The starting design is a 122-residue nanobody aimed at a DUF4315 domain-containing protein from Eubacteriales, and the model cannot place it on that target with confidence. All structures and binding effects here are computed, not measured.

Target: MQRITHRENGAITVTDAAQAAEKLARFEDLCEQLEAQQEQIGAQLAALRAAGKEKTARFRELMGQKLVNASTIGLLKGSGLL

Starting nanobody: QVQLQESGGGLVQAGGSLRLSCAASGTILGLLDSGWYRQAPGKERELVASIDSLGDTNYADSVKGRFTISRDNAKNTVYLQMNSLKPEDTAVYYCAVALPPTKSRPAPSVYWGQGTQVTVSS

Numbering runs sequentially along each chain, without an antibody scheme. Every swap is in the binder, made on the running best, which at first is the starting design.

## Mutant 1

By the model's reckoning, the G30→T/L54→T variant is a weaker binder than the running best. Threonine restricts a flexible glycine position in CDR1 and replaces a hydrophobic leucine in CDR2. With no reliable pose before or after, contacts cannot explain the loss.

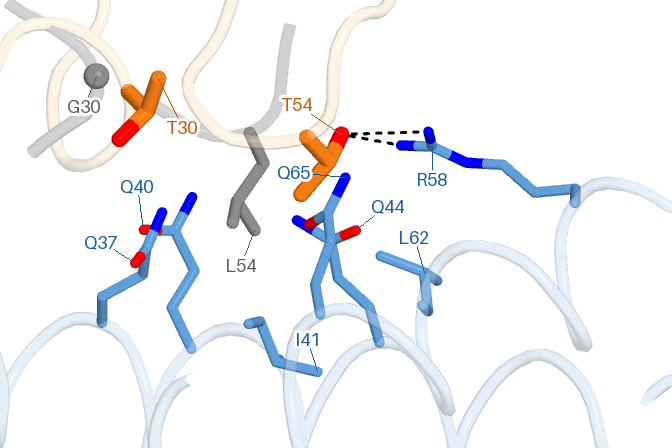
G30→T and L54→T with target residues including Q37, I41 and L62; in close-ups, old side chains are gray, new ones orange and target residues blue. These views use one predicted model apiece and draw its polar contacts as dashes; the text goes by what most predictions agree on, which may be fewer bonds.

## Mutant 2

Introduced into this binder, L32→Y/D56→E is a predicted setback for binding. CDR1 gains an aromatic ring and the CDR2 acid grows longer, but the placement stays uncertain.

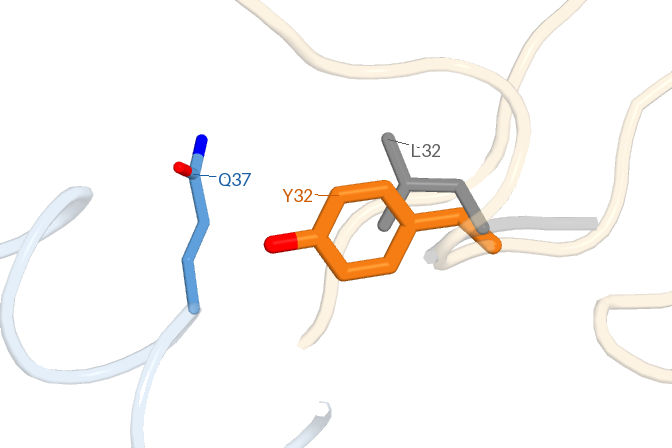
L32→Y with target Q37, the old binder laid onto the new pose.

## Mutant 3

I28→V/S53→L makes predicted binding weaker. Trimming a CDR1 side chain while adding hydrophobic bulk to CDR2 yields no dependable interface to interpret.

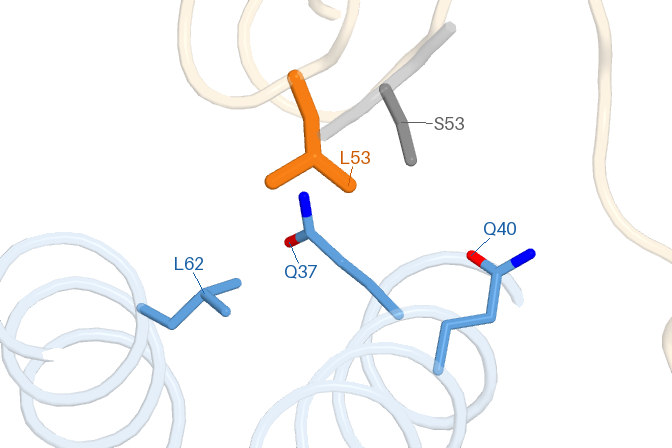
S53→L with target Q37, Q40 and L62.

## Mutant 4

If we introduce G26→D/L32→N, we see roughly steady binding in the model. CDR1 becomes more polar, yet the nanobody still has no settled position. We keep the starting design.

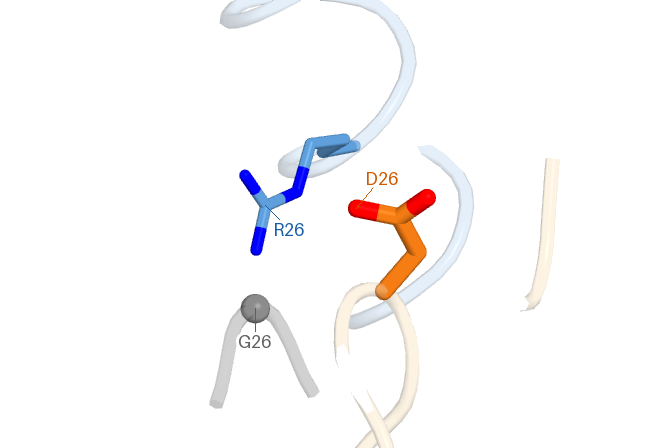
G26→D with target R26.

## Mutant 5

The modeled complex suggests that L54→F/L99→A loosens binding. CDR2 gains a ring and CDR3 loses most of a side chain. The pose remains too doubtful to say which matters.

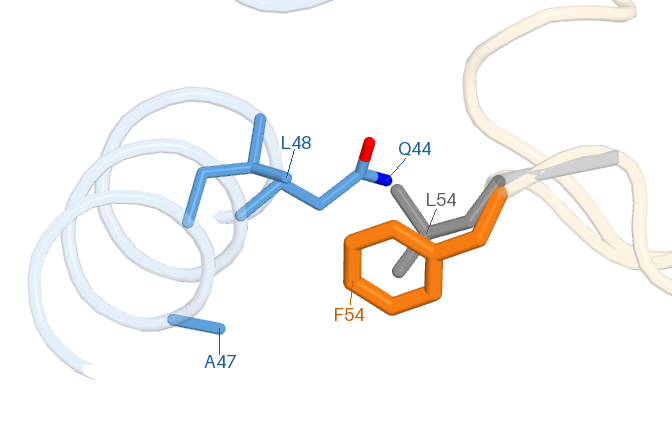
L54→F with target Q44, A47 and L48, the old binder laid onto the new pose.

## Mutant 6

By the model's reckoning, D56→K/P100→W gives a weaker binder. It reverses a CDR2 charge and trades a rigid CDR3 proline for a bulky tryptophan, again without trustworthy contacts.

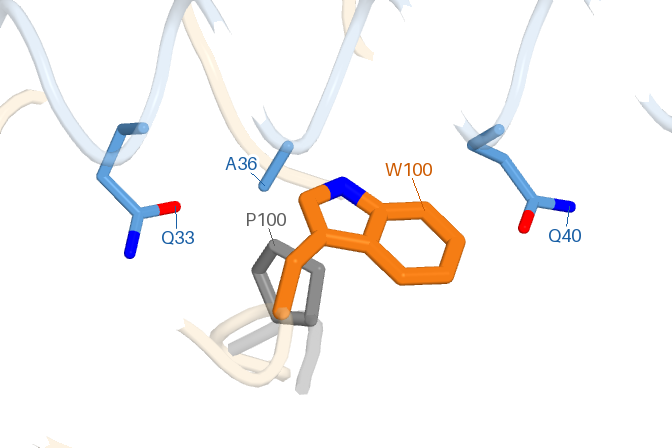
P100→W with target Q33, A36 and Q40, the old binder laid onto the new pose.

## Mutant 7

L32→N/L99→R is a predicted improvement for binding. A credible pose appears, with binder N32 hydrogen-bonding to target Q33 and binder R99 grazing the same glutamine. An amide suits a glutamine partner, as leucine's side chain cannot hydrogen-bond. Still, L32→N brought no gain alongside G26→D, so we cannot credit it alone. This pair becomes the running best.

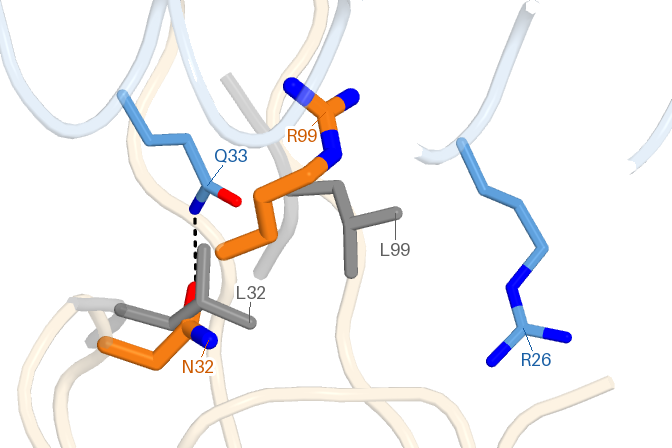
L32→N and L99→R with target R26 and Q33.

## Mutant 8

G26→Y/K103→R makes predicted binding weaker, and the pose becomes uncertain again. Beforehand, binder G26 only brushes target R26, and binder K103 has no consistent partner, so the old contacts offer little explanation.

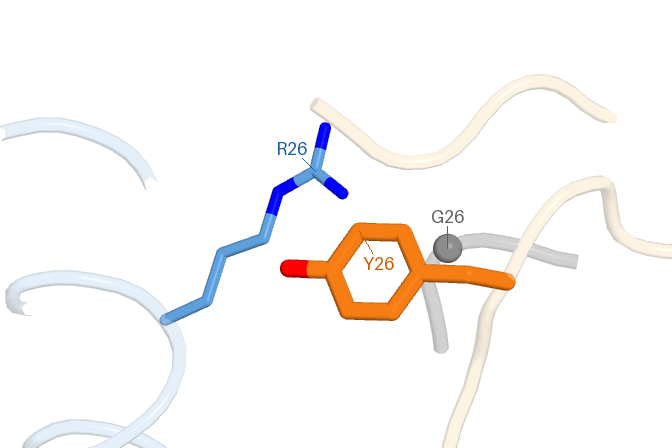
G26→Y with target R26.

## Mutant 9

If we introduce G26→Y/G30→K/P100→T, the model shows much tighter binding. Binder Y26 now rests against target R26. Binder K30 keeps glycine's backbone hydrogen bond to target Q37 and adds bonds to Q37 and N69, whose amide oxygens suit a lysine donor. Binder T100 forms a backbone hydrogen bond to target Q33, where proline had no stable contact. In CDR2, L54 gives up packing against target Q44 and gains a backbone bond to Q65.

All three swaps carry forward, and share the credit. Y26 also appeared in mutant 8, so its companions evidently matter.

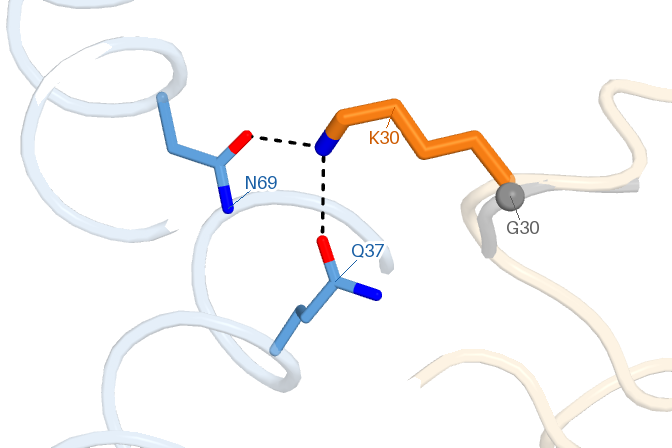
G30→K with target Q37 and N69.

## Mutant 10

The modeled complex suggests that Y26→W/L31→P greatly loosens binding, leaving no reliable pose. In the running best, binder Y26 lies against target R26, and binder L31 nestles among target Q33, L34 and Q37. Proline may lose that packing and distort CDR1, though the larger ring at position 26 could also contribute.

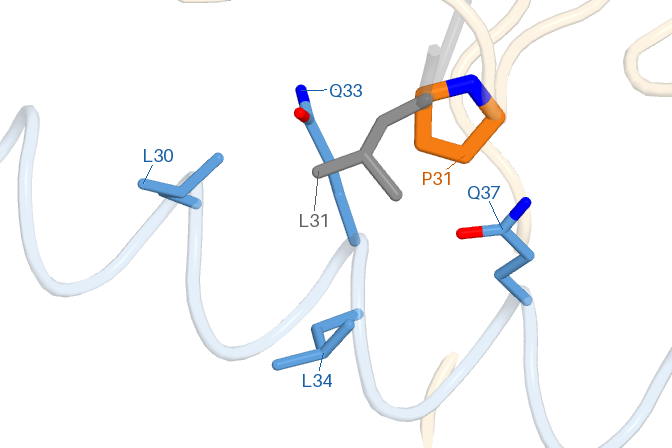
L31→P with target L30, Q33, L34 and Q37.

## Mutant 11

By the model's reckoning, the L54→V/D56→N variant is a far weaker binder, and its placement is uncertain. Binder L54 normally sits against target Q37, Q40, I41 and L62, with backbone bonds to R58 and Q65, while binder D56 forms a salt bridge with target R58. Valine has less reach and asparagine has no charge, so both CDR2 anchors probably suffer.

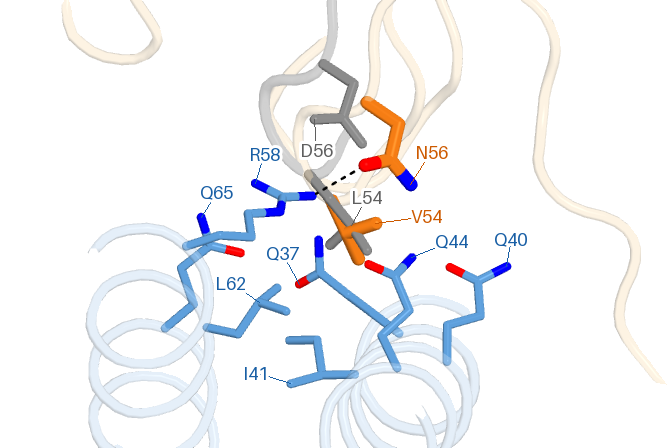
L54→V and D56→N with target residues including I41, R58 and L62.

## Mutant 12

Introduced into this binder, L31→N/S53→Y/L54→S is a large predicted setback, with no convincing pose. Two well-packed leucines become smaller polar residues, plausibly stripping away hydrophobic contact. Tyrosine might also crowd the spot where binder S53 only skims target Q37, Q40 and Q65.

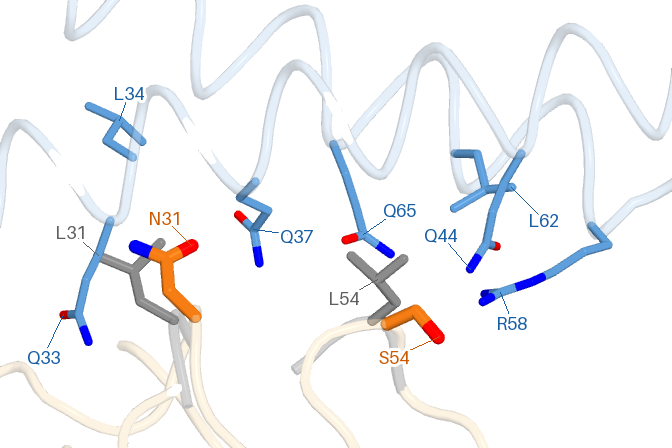
L54→S and L31→N with target residues including L34, Q37 and L62, the variant laid onto the earlier design's pose.

## Mutant 13

R99→S/T100→N/T102→G makes predicted binding much weaker. Binder position 99 still grazes target Q33, but N100 loses the backbone bond to it. Binder T102 had hydrogen-bonded to target E32 and lain against E32 and Q33; glycine retains only a faint touch on E32.

In CDR1, I28 gains packing on target L30, but K30 loses its added bonds to target Q37 and N69, and N32 its bond to Q33. The loops seem to depend on each other.

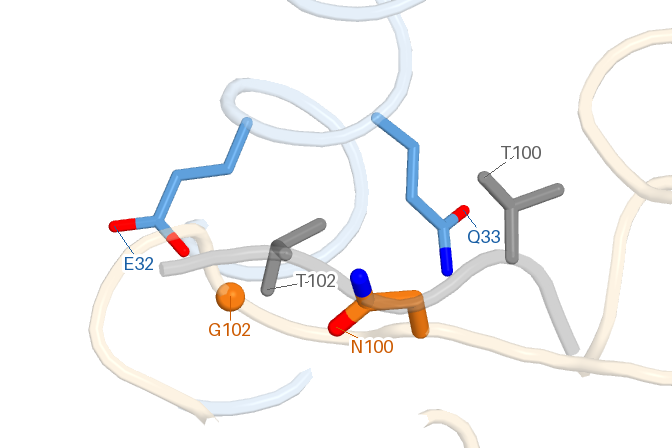
T102→G and T100→N with target E32 and Q33.

## Mutant 14

If we introduce R99→T/R105→T, we see much looser binding in the model. Binder position 99 keeps its light contact with target Q33, but short, neutral T105 cannot replace arginine's salt bridge with target D29. Backbone bonds from binder L54, T100 and S104 to target Q65, Q33 and E32, respectively, also disappear. New packing by binder I28 and L54 apparently does not compensate.

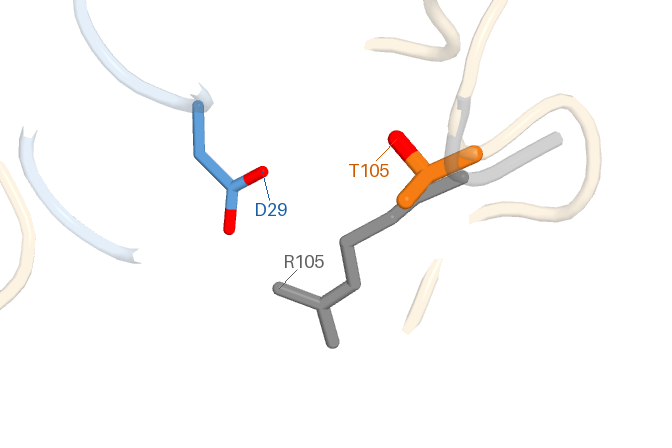
R105→T with target D29.

## Mutant 15

The modeled complex suggests that L31→I/R105→T sharply loosens binding. Isoleucine, branched nearer the backbone, keeps target Q33 and Q37 but exchanges L34 for L30. The salt bridge to target D29 goes again, as does binder S104's backbone bond to target E32. Two large losses sharing R105→T point to the arginine, though neither isolates it.

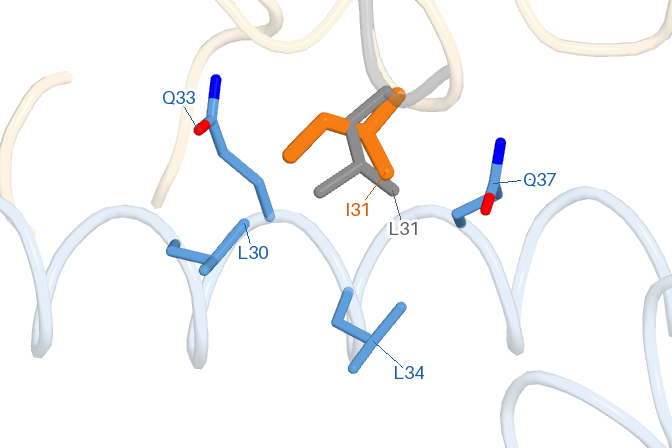
L31→I with target L30, Q33, L34 and Q37.

## Mutant 16

By the model's reckoning, the I28→N/S109→K variant is a stronger binder than the running best. Binder position 28 merely brushes target L30 before and after, and position 109, in CDR3, has no lasting target contact either way. Binder L31 does extend its packing to target L30, perhaps because CDR1 settles differently, but the contacts explain little else. Both swaps carry forward.

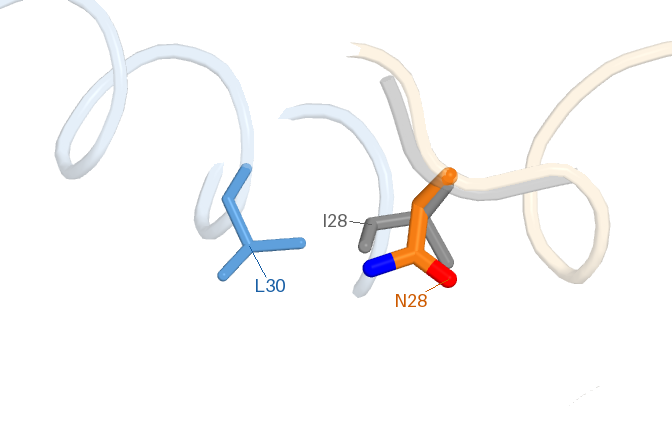
I28→N with target L30.

## Mutant 17

Y26→A/L31→F is a predicted setback for binding. Alanine gives up tyrosine's contact with target R26, while phenylalanine meets the same target residues as leucine. CDR3 gains contacts with target D29 and E32, but binder N32 and T102 lose hydrogen bonds to target Q33 and E32, and binder L54 leaves target L62. Either the missing ring or the added one could be shifting the fit.

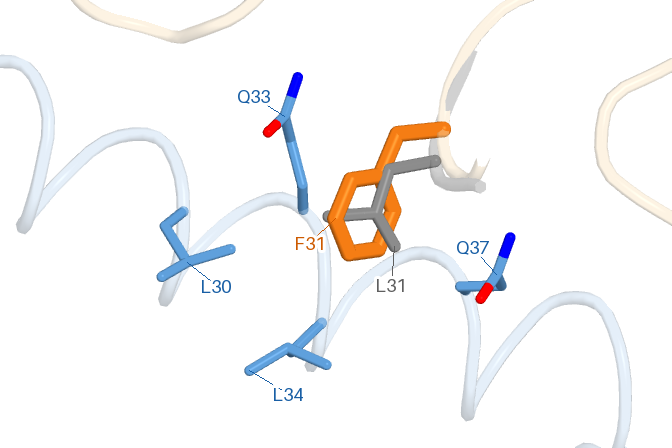
L31→F with target L30, Q33, L34 and Q37.

## Mutant 18

K103→N/S104→R makes predicted binding weaker. Binder N103 hydrogen-bonds to and lies against target E32, which lysine only grazed. Binder R104 contacts target A25 and forms a salt bridge with D29, but forfeits serine's bonds to E32. Binder T102 also switches from target E32 to D29. The new contacts look attractive, yet they apparently displace a better arrangement.

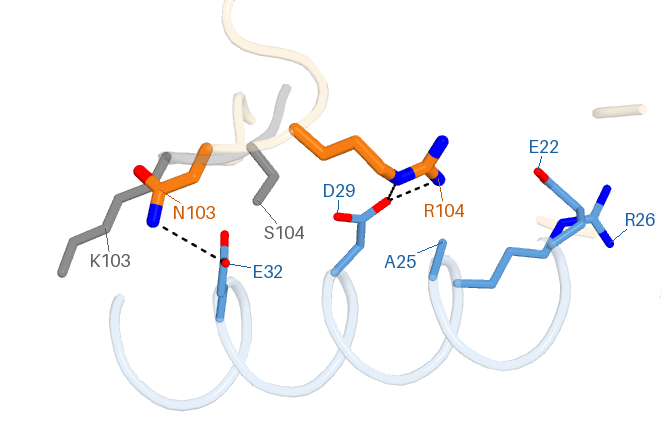
S104→R and K103→N with target residues including A25, D29 and E32, the old binder laid onto the new pose.

## What the predictions favor

The best design overall is mutant 16, carrying G26→Y/I28→N/G30→K/L32→N/L99→R/P100→T/S109→K. It has a confidently modeled interface and is predicted to bind far better than the start.

Final nanobody: QVQLQESGGGLVQAGGSLRLSCAASYTNLKLNDSGWYRQAPGKERELVASIDSLGDTNYADSVKGRFTISRDNAKNTVYLQMNSLKPEDTAVYYCAVARTPTKSRPAPKVYWGQGTQVTVSS

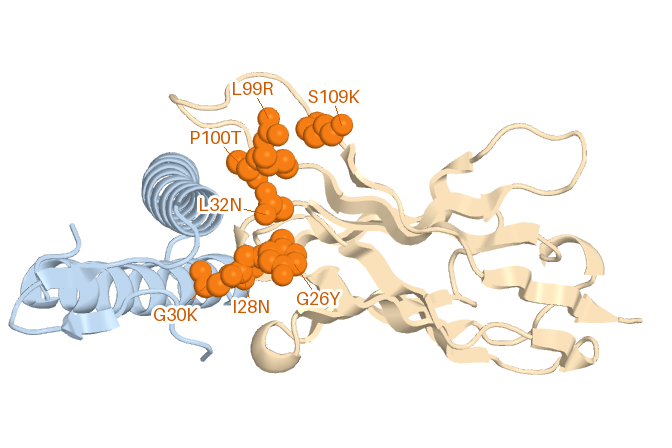
The whole final complex, with the target pale blue, the binder pale orange and side chains that differ from the start as orange spheres.

On this helical site, the predictions favor leucines at binder positions 31 and 54, one against target L30 and L34, the other against I41 and L62. Around them, they favor partners for the target's amides: binder K30 for Q37 and N69, and binder N32 and the T100 backbone for Q33. Opposite charges pair binder D56 with target R58 and binder R105 with target D29. Small hydroxyl side chains at binder 102 and 104 suit target E32, and binder Y26 offers a ring to target R26.

Swaps were always combined, so these preferences are inferences. The predictions argue against shortening or reshaping the two leucines, neutralizing either salt bridge, or trading the hydroxyl contacts with target E32 for an extra charge pair.